The binding site on this YugN-like family protein from Bacillales posed a problem of mixed chemistry. Its strands and loops placed hydrophobic side chains among acidic and basic ones, so a binder had to cover nonpolar surface while accommodating charges of both signs.

Target sequence: MKFEQFGIENKEMKFGLLETIMAHHRFVREGQWDYERAMYDMKYEKQSTGEVFYLRIPVYAIQGEIEDRQAVVRMLTPLLGKHYYPHGVEYDEEFPPEIVKDCERRLTALLETLEK

Starting nanobody: QVQLVESGGGLVQAGGSLRLSCAASERISSDYAMGWFRQAPGKEREFVAAIILVFGLTDYADSVKGRFTISRDNNKNTISLQMNSLKPEDTAVYYCAASRYFLTATRPSNYDHWGQGTQVTVSS

Modelled complex:
Amino acid sequence: MKFEQFGIENKEMKFGLLETIMAHHRFVREGQWDYERAMYDMKYEKQSTGEVFYLRIPVYAIQGEIEDRQAVVRMLTPLLGKHYYPHGVEYDEEFPPEIVKDCERRLTALLETLEK
Amino acid sequence: QVQLVESGGGLVQAGGSLRLSCAASERISSDYAMGWFRQAPGKEREFVAAIILVFGLTDYADSVKGRFTISRDNNKNTISLQMNSLKPEDTAVYYCAASRYFLTATRPSNYDHWGQGTQVTVSS
Repeated sequence: MKFEQFGIENKEMKFGLLETIMAHHRFVREGQWDYERAMYDMKYEKQSTGEVFYLRIPVYAIQGEIEDRQAVVRMLTPLLGKHYYPHGVEYDEEFPPEIVKDCERRLTALLETLEK
Repeated sequence: QVQLVESGGGLVQAGGSLRLSCAASERISSDYAMGWFRQAPGKEREFVAAIILVFGLTDYADSVKGRFTISRDNNKNTISLQMNSLKPEDTAVYYCAASRYFLTATRPSNYDHWGQGTQVTVSS
């Protein structure tokens, strides 16, 4: 699922500022290190089924390199995906309505911060 | 384990065109990036083109931009490289690669799966 209507895609800022904002909104930057790209994740585990989902916000460097607080980064469209071990994450799925609602709430709050 | 097989290489005259294909042994997750790299004798493997599957976003090396086009075919297991206006300096072994981490990745170290390569030779 892509969240195209929240106006998050194509926002640009310093990496140091983005790190502070995303941490405040409880996103976690994990995974492989790359000087050109970063991913901010929020994990959902559906207790009734054991299914795992990620709200993901990818970003990439347009000037400088990731980890440099002075790098300039651009945000991509937020994604909701379902994890299938060992295949990977799939985004063209049906998702539990309660998870979709929570993603929308978090993205609304994030957008409010990004627009200040 | 995904396996990648390149095809469509060969000999072509300068100014000509060639279409490379990369077939995957199984469906590649939308979480992947797919790329083309090339290596000339005595040189390091260099980036040519990449596609981020979930977004359909493409990236190209400056030396091929405007001449080469990466695309995903309808069967979802095949990535193609259309190479137009070929030059002798395009002569190399061309490798298909897949990265599980969906990044616009220009570095070979970001790719987990590699094909065996297909030779492209451009004569003057």

All structures and binding effects described here were computed, and none was measured in a laboratory. Numbering runs sequentially along each chain, without an antibody scheme. Each candidate carried swaps in the binder and was compared with the template, the best design up to that point.

## Candidate 1

S29G+F102L altered two loops. In CDR1, Ser29 had touched target His87 and hydrogen-bonded to the Val89 backbone; in CDR3, Phe102 had rested on target Met39, Pro58 and Leu79. The candidate came out behind in the prediction, with no reliable binding pose. Both swaps removed side-chain atoms, which may have loosened the fit.

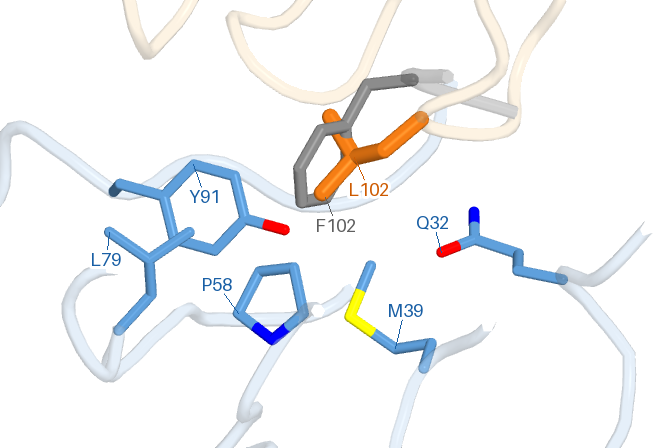
F102L is shown with target Met39, Pro58 and Leu79 (old side chain gray, new one orange, target residues blue). Throughout, dashed lines are the polar contacts of just the one model drawn; some don't hold up in repeat predictions, and the text doesn't count them.

## Candidate 2

F55Q replaced a CDR2 ring that lay against target Lys2, Pro58, Leu76, Thr77 and Leu79. Predicted affinity decreased, and the binder could not be placed with confidence. A flexible, polar amide was probably a poor cover for this largely hydrophobic patch.

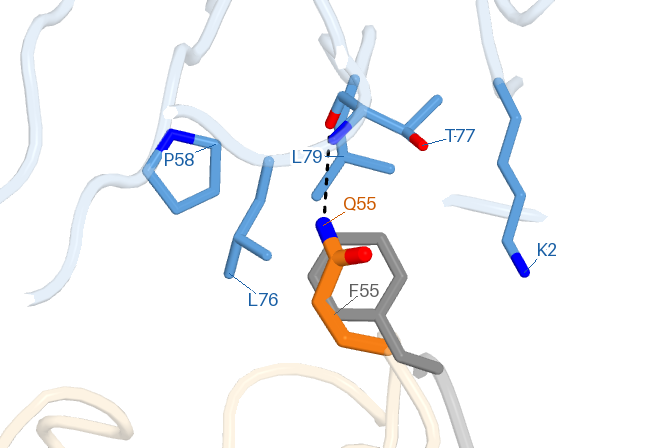
F55Q is shown with target Lys2, Pro58, Leu76, Thr77 and Leu79.

## Candidate 3

R27K+F55L+A105L changed the same ring, along with Arg27, which formed a salt bridge with target Glu90, and Ala105, which touched target Arg37. The swaps were predicted to destabilize the complex, and the pose was uncertain. Leucine may have covered less of the patch than phenylalanine, although either other swap could have contributed.

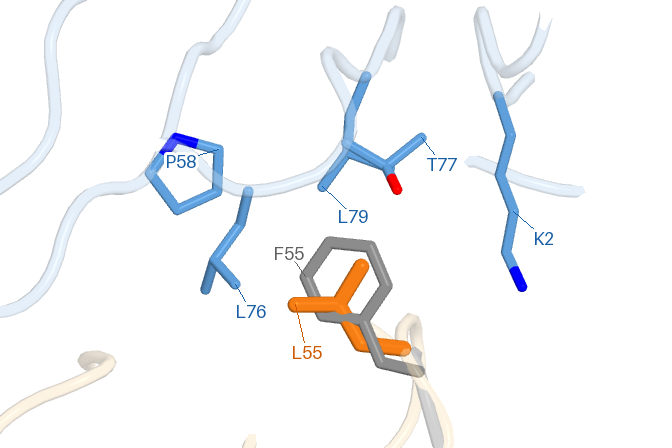
F55L is shown with target Pro58, Leu76, Thr77 and Leu79.

## Candidate 4

S30H+F55I exchanged the ring again and replaced Ser30, a hydrogen-bond partner of target Glu90. This candidate was predicted to bind much more weakly. No dependable pose emerged, but histidine may have crowded CDR1, and branched isoleucine may have been a poor substitute for a flat ring.

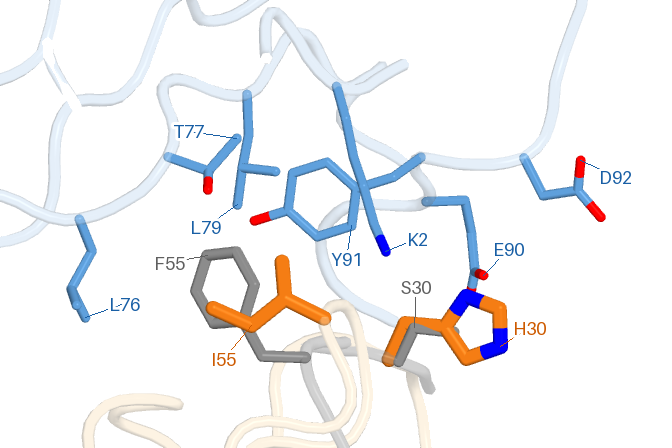
F55I and S30H are shown with target Leu76, Leu79, Glu90 and Tyr91.

## Candidate 5

F55Y+T104S added a hydroxyl to the ring on the Leu76 and Leu79 patch of the target, and trimmed Thr104, which only grazed target Arg37. Predicted affinity increased, and this became the template. Tyr55 kept most of the packing and gained a hydrogen bond to the backbone of target Thr77. That bond plausibly explained the gain, since Ser104 remained peripheral, though Ser30 lost its bond to target Glu90.

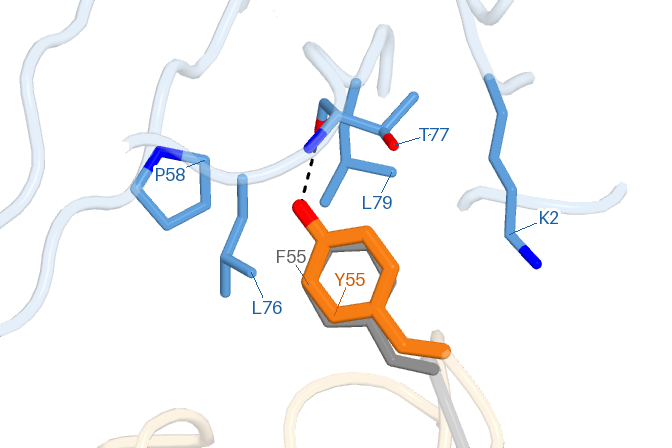
F55Y is shown with target Pro58, Leu76, Thr77 and Leu79.

## Candidate 6

L57T+N110P replaced Leu57, in marginal contact with target Leu76, and Asn110, then hydrogen-bonded to target Glu36. The pair came out ahead in the prediction and was carried forward. Thr57 made no lasting contact and Pro110 merely brushed target Asp34, so their own contacts did not explain the result. CDR1 also adjusted: Ser29 lost two hydrogen bonds but touched target Gly88, while the Ser30 backbone bonded to target Glu90.

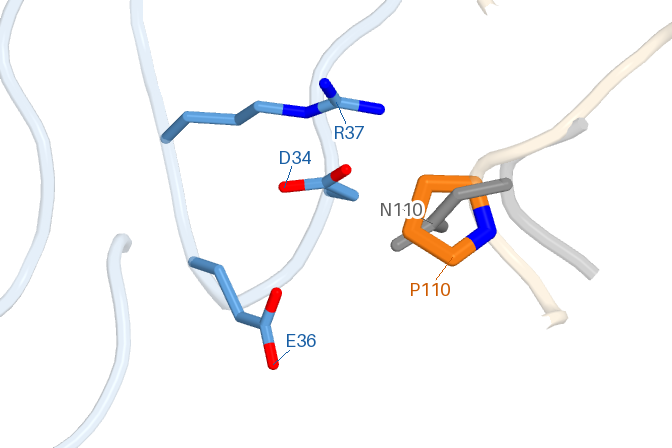
N110P is shown with target Asp34, Glu36 and Arg37.

## Candidate 7

D31R+S99E reversed one charge and introduced another. Asp31 had formed a salt bridge with target Arg56, bonded to the Val89 backbone and touched Tyr91; Ser99 had no consistent partner. Predicted affinity fell sharply, leaving no trustworthy pose. Arg31 would have faced another positive charge, a likely cause, although the effect of Glu99 was not separated.

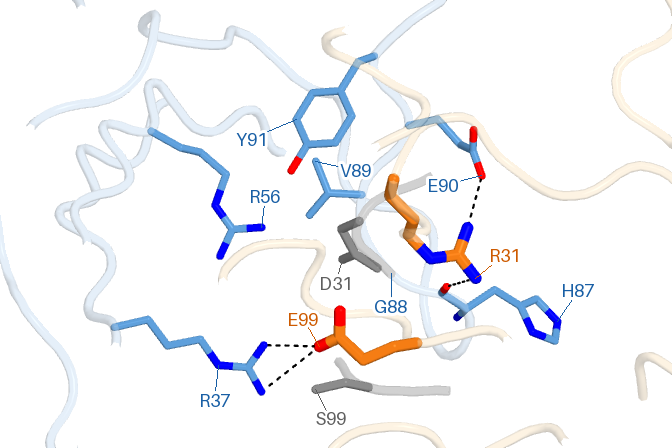
D31R and S99E are shown with target Arg37, Arg56, Val89 and Tyr91.

## Candidate 8

S30V changed a serine that touched target Tyr91 and bonded to target Glu90 through both side chain and backbone. This single swap was predicted to destabilize the complex severely, and the pose became uncertain. Valine lacked the hydroxyl, and its branched side chain may have been too bulky so close to the target strand.

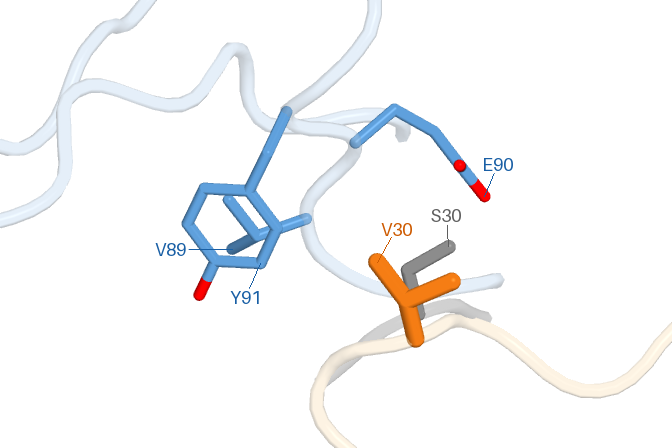
S30V is shown with target Val89, Glu90 and Tyr91.

## Candidate 9

S30G+Y55F removed two hydroxyls, those bonding Ser30 to target Glu90 and Tyr55 to the target Thr77 backbone. The candidate was predicted to bind more weakly. Gly30 kept its backbone bond to Glu90, and Phe55 still lay on the hydrophobic patch. Either lost side-chain bond could have accounted for the decline.

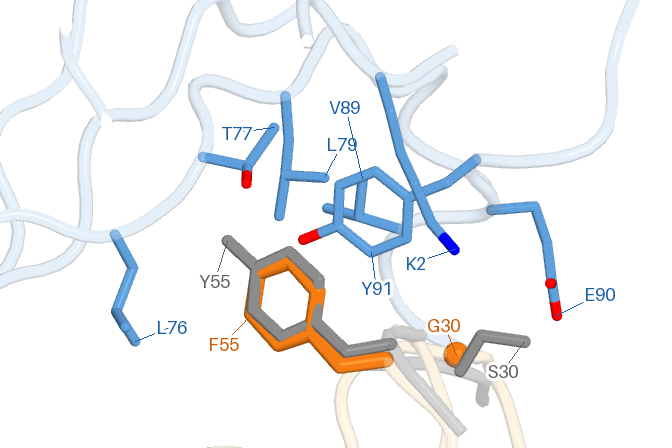
Y55F and S30G are shown with target Thr77, Leu79 and Glu90.

## Candidate 10

V54L+Y55L+R107K altered three contacts. Val54 had touched target Leu79 and Tyr91, with a backbone bond to Lys2; Tyr55 had covered the neighboring patch; and Arg107 had paired with target Glu36. The candidate came out far behind in the prediction, without a credible pose. Leucine at 55 sacrificed both ring and hydroxyl, a plausible cost among the three changes.

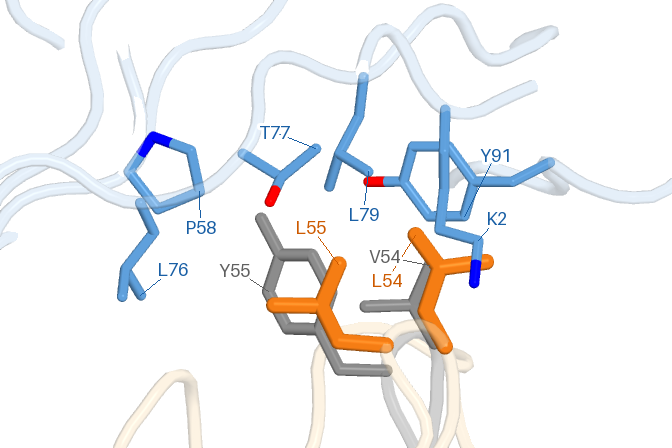
Y55L and V54L are shown with target Leu76, Thr77, Leu79 and Tyr91.

## Candidate 11

R27Y+R107L removed two arginines, one lying against target His87 and the other salt-bridged to target Glu36. Predicted affinity decreased greatly. Tyr27 hydrogen-bonded to target Glu90, but Leu107 found no steady partner, and binder Ser29 and Ser30 lost contacts along the target strand. The new bond apparently could not offset these losses.

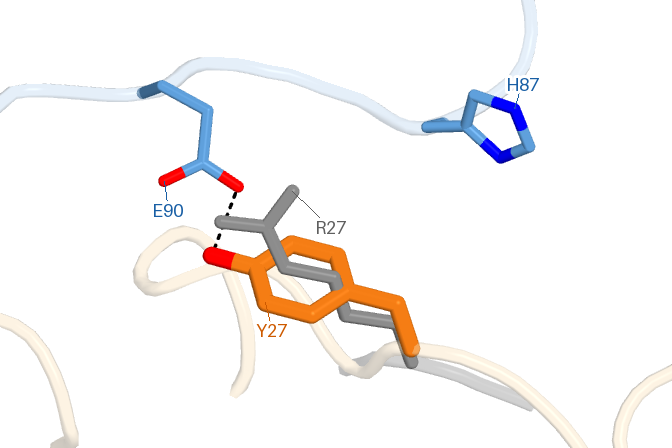
R27Y is shown with target His87 and Glu90.

## Candidate 12

S30G+A105D+P110K replaced the serine bonded to target Glu90 and two residues in slight contact, Ala105 with target Glu36 and Arg37, and Pro110 with target Asp34. The combination was predicted to stabilize the complex and became the template.

Gly30 made a backbone-to-backbone hydrogen bond with target Val89. Lys110 formed a salt bridge with target Glu36, perhaps offsetting the like charge of nearby Asp105. Binder Lys76 also paired with target Asp92, while Val54 lost its bond to target Lys2. No swap could be credited alone, particularly as glycine had also appeared in candidate 9.

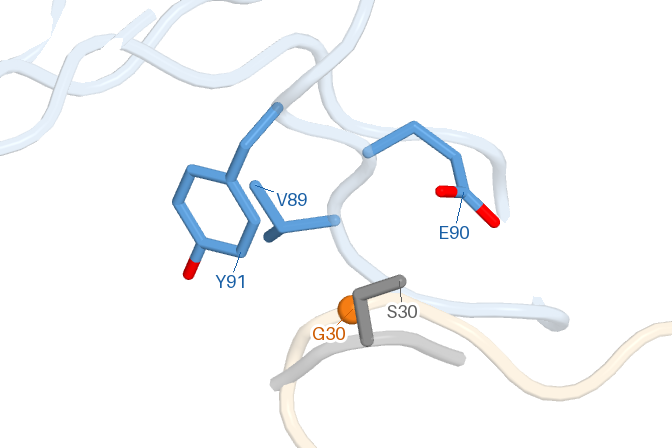
S30G is shown with target Val89, Glu90 and Tyr91.

## Candidate 13

Y101S removed a CDR3 ring that leaned on target Arg37. The candidate was predicted to bind more tightly and took over as the template. Ser101 hydrogen-bonded to Arg37, suggesting that a small polar partner suited this arginine better than a bulky ring.

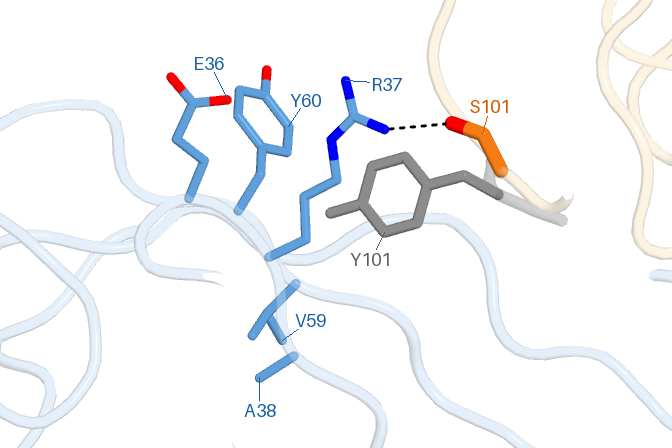
Y101S is shown with target Glu36, Arg37 and Tyr60.

## Candidate 14

R27F+Y55D+F102I changed Arg27, by then hardly touching target Glu90, and two rings. Tyr55 had covered target Lys2, Leu76, Thr77 and Leu79, and Phe102 had covered target Met39, Pro58, Leu79 and Tyr91. The prediction put this candidate far behind and yielded no reliable pose. Losing both rings probably stripped away much of the hydrophobic contact.

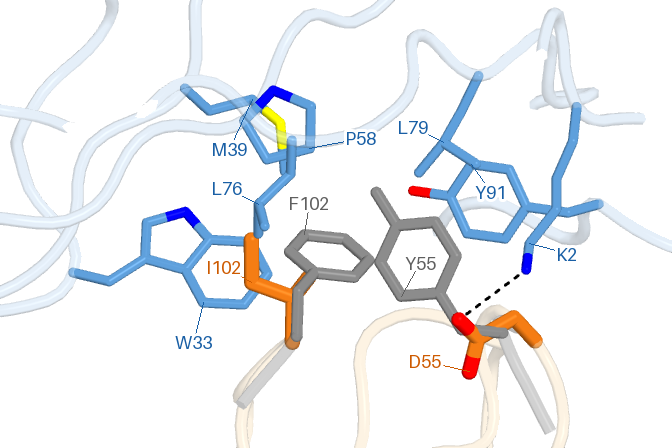
F102I and Y55D are shown with target Met39, Pro58, Leu76 and Leu79.

## Candidate 15

S29N+Y55D enlarged the serine against target His87 and Gly88 and replaced the tyrosine bonded to target Thr77. Predicted affinity dropped steeply. The pose shifted, with Asn29 bonding to the target His87 backbone and Asp55 forming a salt bridge with target Lys2. Asp55 had left the leucines, however, and binder Asp31 and Asp105 lost polar contacts. The new pairings seemingly could not replace that packing and the original alignment.

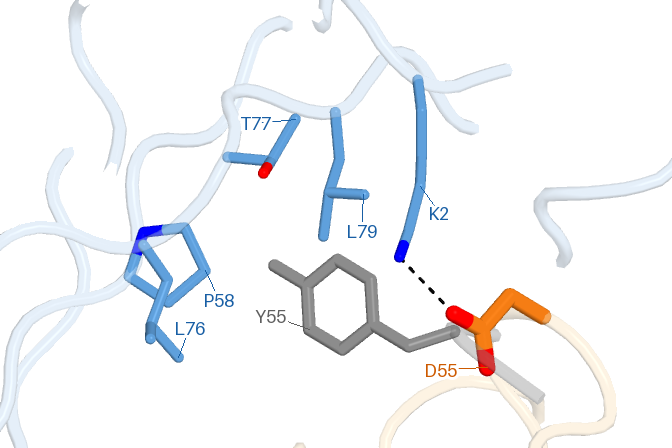
Y55D is shown with target Lys2, Leu76, Thr77 and Leu79.

## Candidate 16

G30H+V54I enlarged Gly30, backbone-bonded to target Val89, and Val54, which rested on target Leu79 and Tyr91. The swaps were predicted to destabilize the complex greatly. Ile54 kept the same partners, but His30 only skimmed target Tyr91 and Asp92, and binder Asp31 lost its bonds to target Arg56 and Val89. Histidine had probably pushed CDR1 out of position.

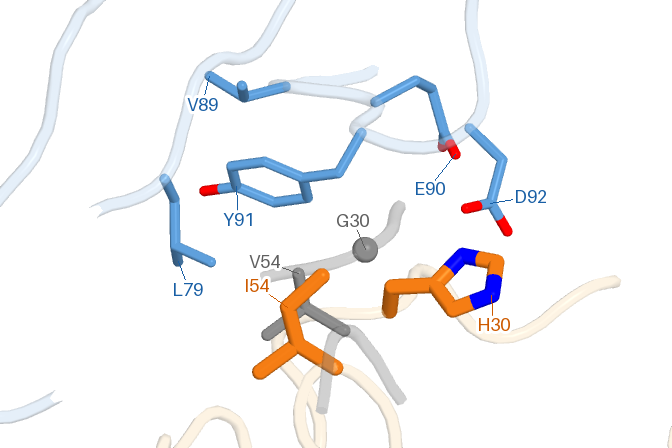
V54I and G30H are shown with target Leu79, Val89, Tyr91 and Asp92.

## What the predictions favored

Candidate 13 was the best design overall, with a confidently modelled interface and a predicted affinity far above that of the starting nanobody. It carried S30G+F55Y+L57T+Y101S+T104S+A105D+N110K.

Its sequence: QVQLVESGGGLVQAGGSLRLSCAASERISGDYAMGWFRQAPGKEREFVAAIILVYGTTDYADSVKGRFTISRDNNKNTISLQMNSLKPEDTAVYYCAASRSFLSDTRPSKYDHWGQGTQVTVSS

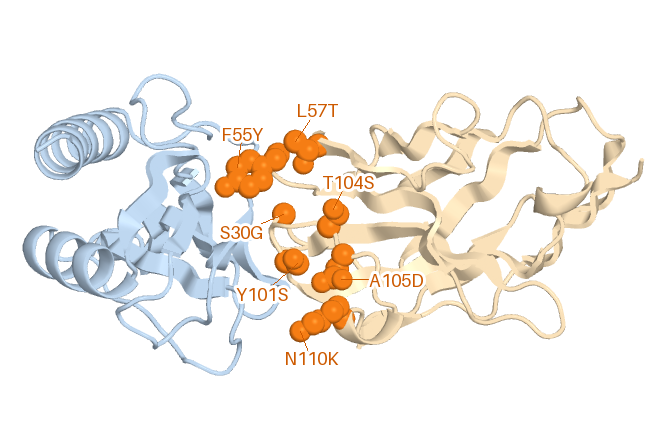
The whole complex is shown with the target pale blue, the binder pale orange and the side chains that differ from the start as orange spheres.

The predictions favored aromatic rings over the hydrophobic surface around target Leu79. Tyrosine at binder position 55 supplied both packing and a bond to target Thr77, with Val54 and Phe102 covering adjacent surface. Every candidate with a nonaromatic residue at 55 or 102 fell behind, although most carried other swaps too.

Along target His87 to Tyr91, the predictions favored a compact CDR1, with Ser29, glycine or serine at 30, and Asp31 facing target Arg56. In CDR3, they favored a small hydrogen-bonding residue at 101 beside target Arg37, and the best design placed Arg107 and Lys110 against target Glu36. The changes to avoid, on this computed evidence, were bulk at 30, positive charge at 31, and giving up ring packing for a new polar contact at 55.